# A minibinder against ribosomal protein bL9, substitution by substitution

We begin with a 70-residue helical minibinder that lays its first helix against a largely helical face of its target, large ribosomal subunit protein bL9 from Lactococcus lactis subsp. cremoris.

Here is the target: MKVVFLEDVKGQGKKGQIKEVPTGYAQNFLIKKNLAKVATAAALSEVKGQAKAKEKEEAEFLAEAKALKEVLEKDETVVEIKMKVGQTGHTFGAVDKADIAKALKSQFGLKLDKRKIQLINKIQALGTKDVPVKLHRDVTAVVKVKISEA

And here is the starting design: SKAARALLSMQFLRGLLYLRQFIGDNKEGSPENLRYKKLLKQLKRAFKIFGKNYDKGKAAFEKVIAAVKQ

Here is the predicted structure of the unmutated complex.
Amino acid sequence: MKVVFLEDVKGQGKKGQIKEVPTGYAQNFLIKKNLAKVATAAALSEVKGQAKAKEKEEAEFLAEAKALKEVLEKDETVVEIKMKVGQTGHTFGAVDKADIAKALKSQFGLKLDKRKIQLINKIQALGTKDVPVKLHRDVTAVVKVKISEA
Amino acid sequence: SKAARALLSMQFLRGLLYLRQFIGDNKEGSPENLRYKKLLKQLKRAFKIFGKNYDKGKAAFEKVIAAVKQ
Repeated sequence: MKVVFLEDVKGQGKKGQIKEVPTGYAQNFLIKKNLAKVATAAALSEVKGQAKAKEKEEAEFLAEAKALKEVLEKDETVVEIKMKVGQTGHTFGAVDKADIAKALKSQFGLKLDKRKIQLINKIQALGTKDVPVKLHRDVTAVVKVKISEA
Repeated sequence: SKAARALLSMQFLRGLLYLRQFIGDNKEGSPENLRYKKLLKQLKRAFKIFGKNYDKGKAAFEKVIAAVKQ
């Protein structure tokens, strides 16, 4: 009996797989427990439609991440953090991932998990630094962070 | 203005990315999964409106954000 799997079944098939299985096993277990359907034209069309919808949503997610990357990487998009310089010109403290996440939220309304900000060492100097920010599994934006005197 | 449009574009794109993450973080068919899918559809429509008319898009965005807070 030819069936299409609705769920992953260990050792038998994966969700969306079309496979010939023993008729008794198909009827008394797979179909009865709603783990598979008879591979009718309607069932195959439904499984195909679900797979295409998932691919479309994944493609939209990637495209949205790339669009945000392009906006973040524009020349005018600079995250500015002001630091006080001490009596002898050294900075008070350092800028870490949390400070950058806070600045992104306050200046651009972009609420990001600080763990997505790929800063190896805290910033302890004035100037502009390129900071990678992971937006998606396959998309990383390079955000300009300008540290200036308060 | 150009600055206000750019800022709202970032907020739309951030919202889309967050909702897609929240959908993935919840079990398929759960109440939260279904709620976030509905909000994603609404935000996608609002972003399309925004592309045609800033004021209408902004108003639609604000409605979706209010619904998220509920």

Along that helix, binder Leu7, Met10, Leu13, Leu16 and Leu17 cover a surface that includes target Phe61, Glu64, Leu68, Val71 and Phe108. Binder Arg14 rests against a target loop, while binder Arg20 and, from the second helix, Lys44 meet a cluster of glutamates.

Every effect on binding we discuss, like every structure, comes from a prediction model and not from an experiment. We compare each candidate with the reference, the best design up to that point.

## Leu13→Phe

Binder Leu13 lies against target Glu64, Ala67 and Leu68. Phenylalanine here is predicted to be severely damaging. No reliable pose emerges, perhaps because the rigid ring is too bulky for this spot.

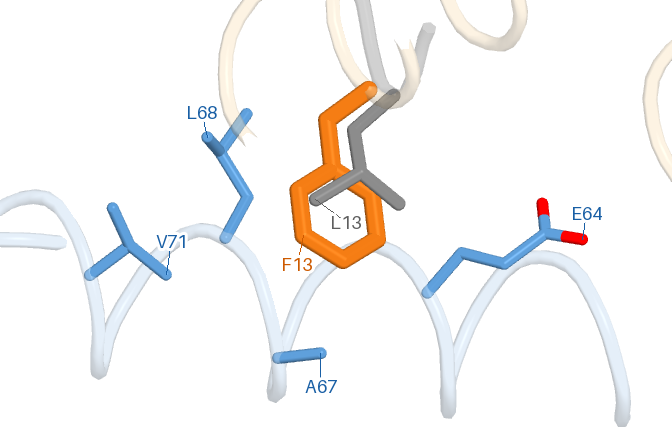
Leu13→Phe, with the old side chain in gray, the new one in orange, and target Glu64, Ala67, Leu68 and Val71 in blue. Here and below, any dashes link polar atoms that lie close in one sampled model; the discussion ignores those that don't recur across predictions.

## Arg20→Met

Binder Arg20 forms salt bridges with target Glu57, Glu60 and Glu64, hydrogen-bonds to the Glu57 backbone and leans on Phe61. The prediction for methionine is strongly damaging. The binder cannot be placed with confidence, probably because methionine offers length without the charge that matches this acidic patch.

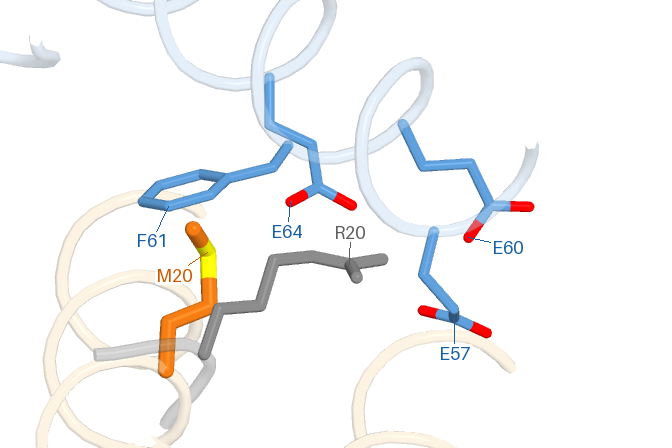
Arg20→Met overlaid on the reference pose, beside target Glu57, Glu60, Phe61 and Glu64.

## Leu17→Val/Phe22→Gln

In the binder's first helix, Leu17 touches target Phe61, Glu64, Ala65 and Leu68, while Phe22 has no consistent partner. The pair is predicted to be advantageous, and this candidate becomes our reference.

Val17 stays on target Glu64 and Leu68, and Gln22 grazes Asp113. Binder Gln21 now reaches target Lys116 and the Lys134 backbone, although binder Asp25 comes near the like-charged target Asp113. Smaller side chains may let the helix settle better, but we cannot credit either substitution alone.

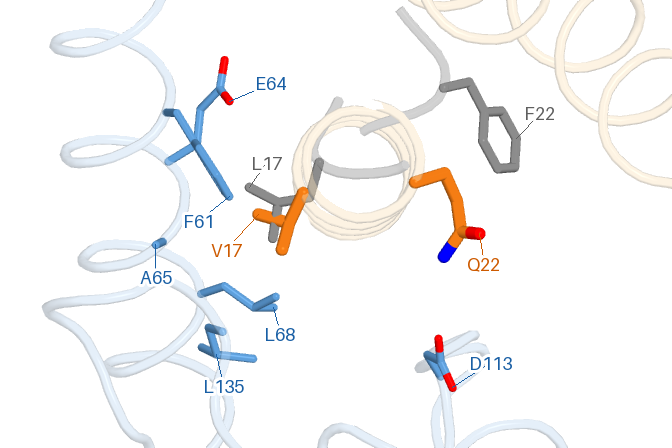
Leu17→Val/Phe22→Gln with target Phe61, Glu64, Ala65, Leu68, Asp113 and Leu135.

## Arg20→Met, alongside Val17 and Gln22

In this reference, binder Arg20 still pairs with target Glu57, Glu60 and Glu64. Methionine is again predicted to be highly damaging. With no dependable pose, the neighboring changes seem unable to make up for the missing charge.

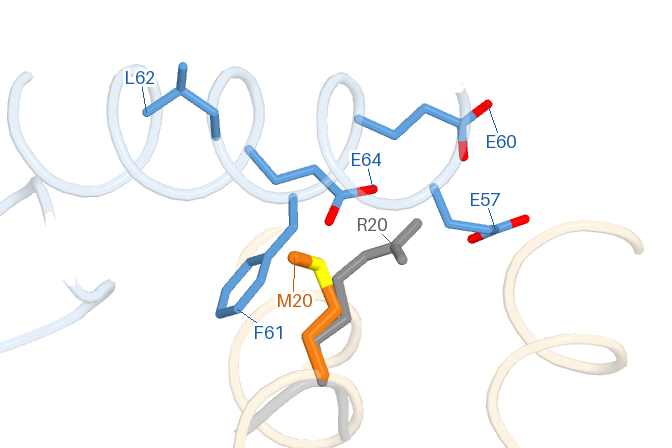
Arg20→Met superimposed on the reference pose, near target Glu57, Glu60, Phe61 and Glu64.

## Arg20→Val

Now valine replaces the same glutamate-facing arginine. We get a severely damaging prediction and no convincing placement. Long and short hydrophobic replacements both fare badly, which points to arginine's charge and hydrogen bonding as the likely need.

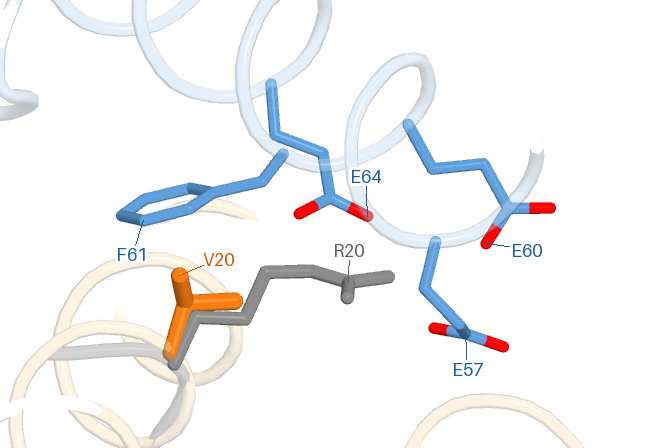
Arg20→Val overlaid on the reference pose, with target Glu57, Glu60, Phe61 and Glu64.

## Leu40→Ser

Leu40, in the binder's second helix, only brushes target Glu57. Serine is predicted to be very damaging, leaving the pose uncertain. So faint a contact does not explain so large an effect.

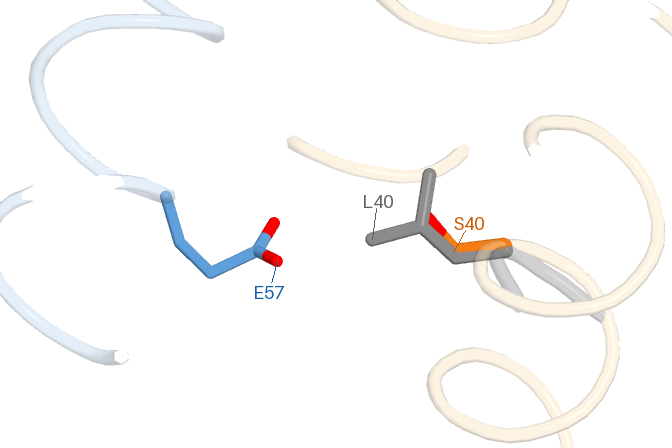
Leu40→Ser laid onto the reference pose, next to target Glu57.

## Leu16→Glu/Gln22→Val

Binder Leu16 rests on target Glu64, and binder Gln22 lightly meets target Asp113. Together, the substitutions are predicted to be strongly damaging. No trustworthy pose results. A glutamate beside the acidic patch is plausibly repelled, though the valine may contribute.

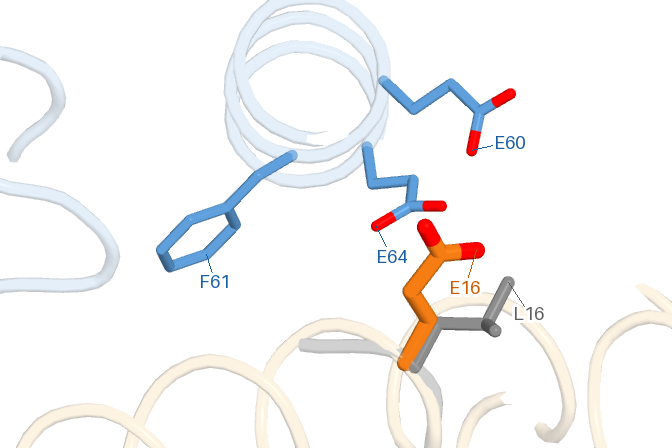
Leu16→Glu overlaid on the reference pose, facing target Glu60, Phe61 and Glu64.

## Met10→Val/Leu13→Gly

Binder Met10 covers target Val71, and binder Leu13 sits on target Glu64 and Ala67. This combination is predicted to be severely damaging, with no clear placement. Both changes remove hydrophobic surface, and glycine may also loosen the helix, but we cannot separate these effects.

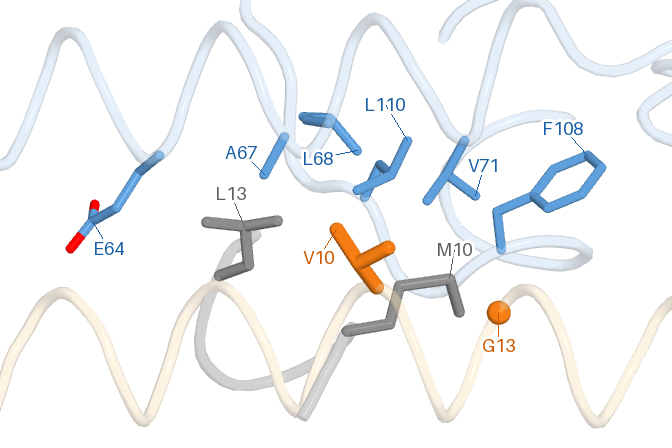
Met10→Val/Leu13→Gly with target Glu64, Ala67, Leu68, Val71, Phe108 and Leu110.

## Gln21→Arg

Binder Gln21 touches target Lys116 and hydrogen-bonds to the strand backbone at Lys134 and Leu135. For arginine, the predicted effect is heavily damaging. The pose is unresolved, possibly because arginine is too long for those bonds and brings positive charge close to the target's lysines.

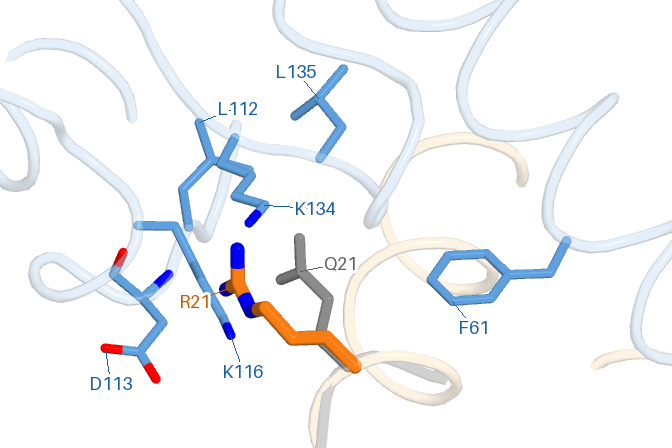
Gln21→Arg superimposed on the reference pose, near target Asp113, Lys116, Lys134 and Leu135.

## Ser9→Arg

Ser9, in the binder's first helix, makes no lasting contact with the target. Arginine is predicted to be advantageous, and we carry it forward.

Arg9 itself only skims target Ala67. Elsewhere, binder Gln11 and Arg14 gain hydrogen bonds to the target backbone at Phe108 and Lys111, respectively, while binder Tyr18 loses contact with Lys111. The benefit may be indirect, perhaps because arginine favors a helix more than serine does.

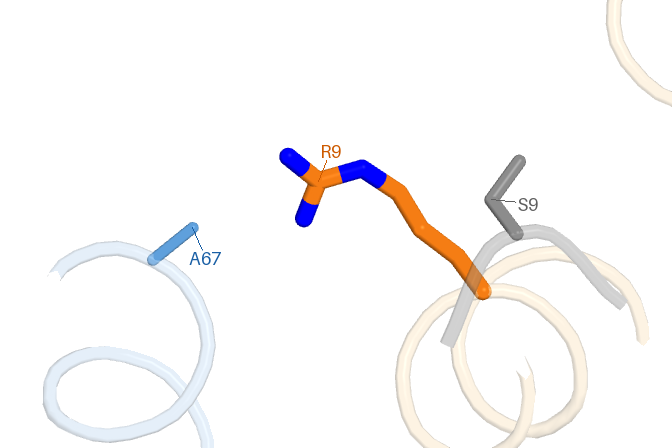
Ser9→Arg beside target Ala67.

## Arg14→Ala

Binder Arg14 lies across target Leu68, Leu110 and Leu112 and hydrogen-bonds to the Lys111 backbone. Cutting it back to alanine is predicted to be strongly advantageous, giving us a new reference.

Ala14 still touches target Leu68 and Leu110. Binder Tyr18 now settles on target Lys111 and Leu112, and binder Gln22 hydrogen-bonds to target Arg115. A methyl group probably suits this leucine-rich surface better than a bulky, charged side chain, leaving room for its neighbors to engage.

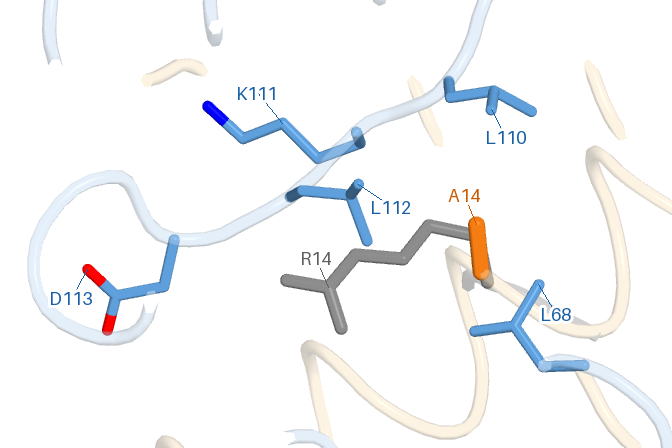
Arg14→Ala with target Leu68, Leu110, Lys111, Leu112 and Asp113.

## Gln11→Arg

Binder Gln11 hydrogen-bonds to the backbone of target Phe108 and lies along Gly109 and Leu110. Arginine is predicted to be tolerated, with essentially no change, so the reference stands. The same contacts persist, presumably because both side chains are long hydrogen-bond donors.

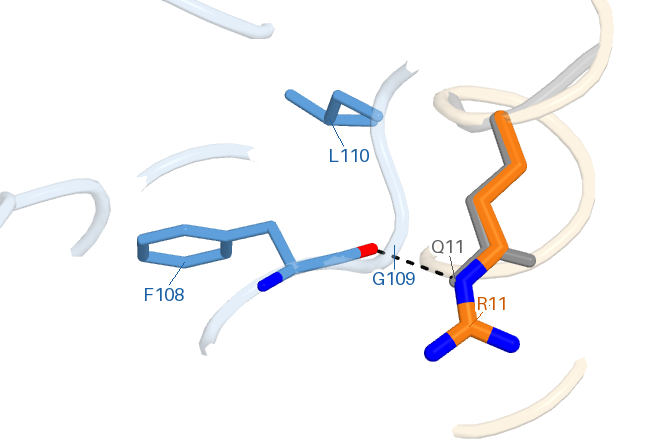
Gln11→Arg next to target Phe108, Gly109 and Leu110.

## Leu40→Asn

We return to binder Leu40, at the fringe of target Glu57. Asparagine comes out as tolerated but neutral in the prediction, and we keep leucine. The faint contact remains, though binder Arg20 loses its hydrogen bond to the target Glu57 backbone. The contacts do not tell us why asparagine and serine differ, and the two were tried on different references.

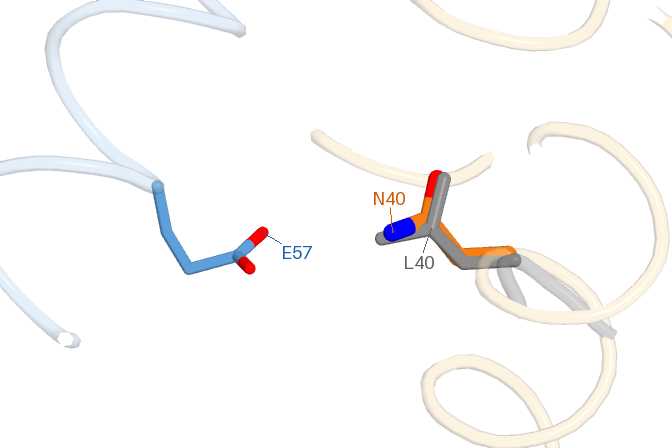
Leu40→Asn near target Glu57.

## Gln11→Ile

Next, isoleucine replaces binder Gln11, the hydrogen-bond partner of the target Phe108 backbone. It is predicted to be tolerated, about level with the reference, which we retain. The bond disappears while packing against target Gly109 and Leu110 survives, suggesting that this bond is dispensable.

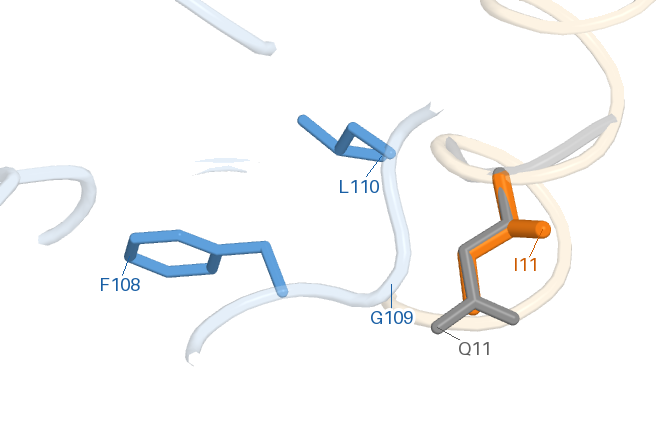
Gln11→Ile alongside target Phe108, Gly109 and Leu110.

## Leu16→Thr

Binder Leu16 leans against target Glu64. The prediction has threonine as tolerated, with no real difference, so leucine stays. Thr16 keeps that contact, although binder Val17 loses target Ala65. A smaller uncharged side chain seems sufficient here.

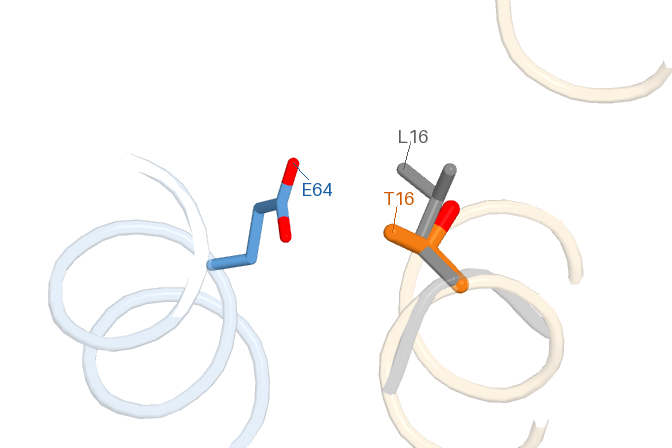
Leu16→Thr beside target Glu64.

## Gln70→Asp

Gln70, in the binder's terminal loop, touches target Lys111. Aspartate is predicted to be tolerated without appreciable gain, and we do not adopt it. It forms a salt bridge with that lysine, but an ion pair at a presumably mobile chain end may be worth little.

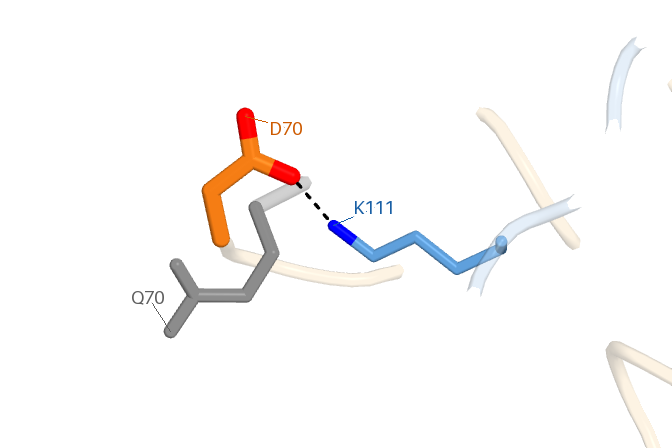
Gln70→Asp with target Lys111.

## Gln11→Ser/Val17→Ala

Binder Gln11 contacts target Phe108, Gly109 and Leu110, while binder Val17 nestles among target Glu64, Ala65, Leu68 and Leu135. Shortening both is predicted to be damaging, so the reference holds.

Ser11 has no steady partner, Ala17 only grazes target Leu68 and Leu110, and the pose shifts. Binder Met10 trades target Leu110 for Phe108, while binder Leu7 and Ala14 lose target Phe108 and Leu68, respectively. Too little bulk may remain to seat the helix, though neither substitution is isolated.

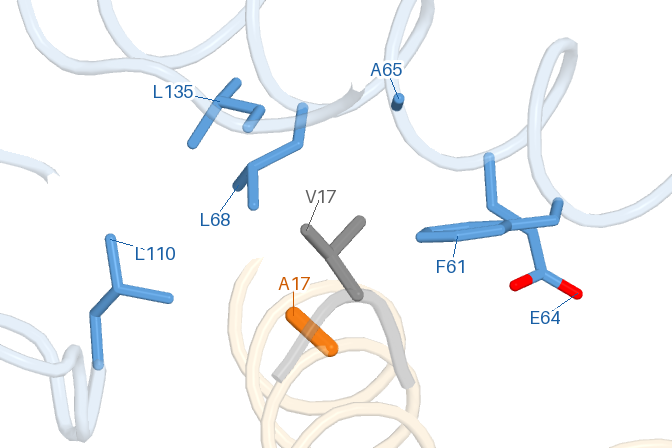
Val17→Ala with target Phe61, Glu64, Ala65, Leu68, Leu110 and Leu135.

## Ser9→Arg/Arg14→Ala/Leu17→Val/Phe22→Gln

The best design of the series carries these substitutions, which together are predicted to be strongly advantageous over the start, with a confidently modelled interface.

Here is its sequence: SKAARALLRMQFLAGLVYLRQQIGDNKEGSPENLRYKKLLKQLKRAFKIFGKNYDKGKAAFEKVIAAVKQ

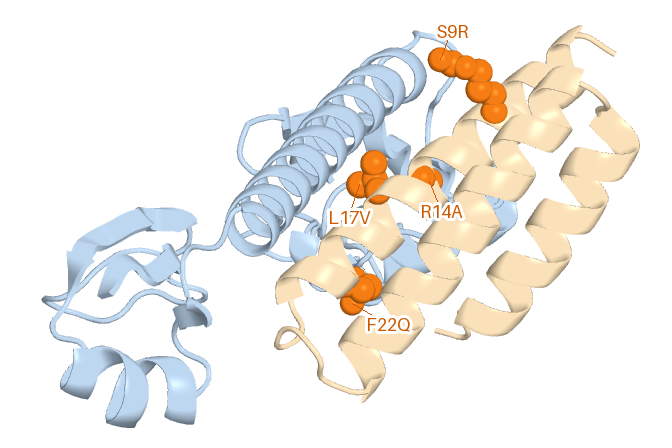
The whole final complex, with the target in pale blue, the binder in pale orange and the side chains that differ from the start as orange spheres.

So what does this target want? The predictions favor a hydrophobic helix face of carefully matched size against target Leu68, Val71 and Leu110. On the binder, that means leucine over phenylalanine at 13, alanine over arginine at 14, and a medium side chain such as valine at 17, with Leu7 and Met10 extending the surface.

Around that core, they favor binder Arg20 against the target's glutamates, accompanied by Lys44, and binder Gln21 against the target's strand backbone. Arginine is preferred to serine at binder position 9, while binder Tyr18 and Gln22 engage the target from Lys111 to Arg115. Binder positions 11, 16 and 70 allow some variety, and position 40 gives mixed results.

The predictions argue against a hydrophobic residue at binder position 20 or arginine at 21. More tentatively, since the evidence comes from paired substitutions, they also disfavor an acid at 16 and shrinking positions 10 and 13, or 11 and 17, together.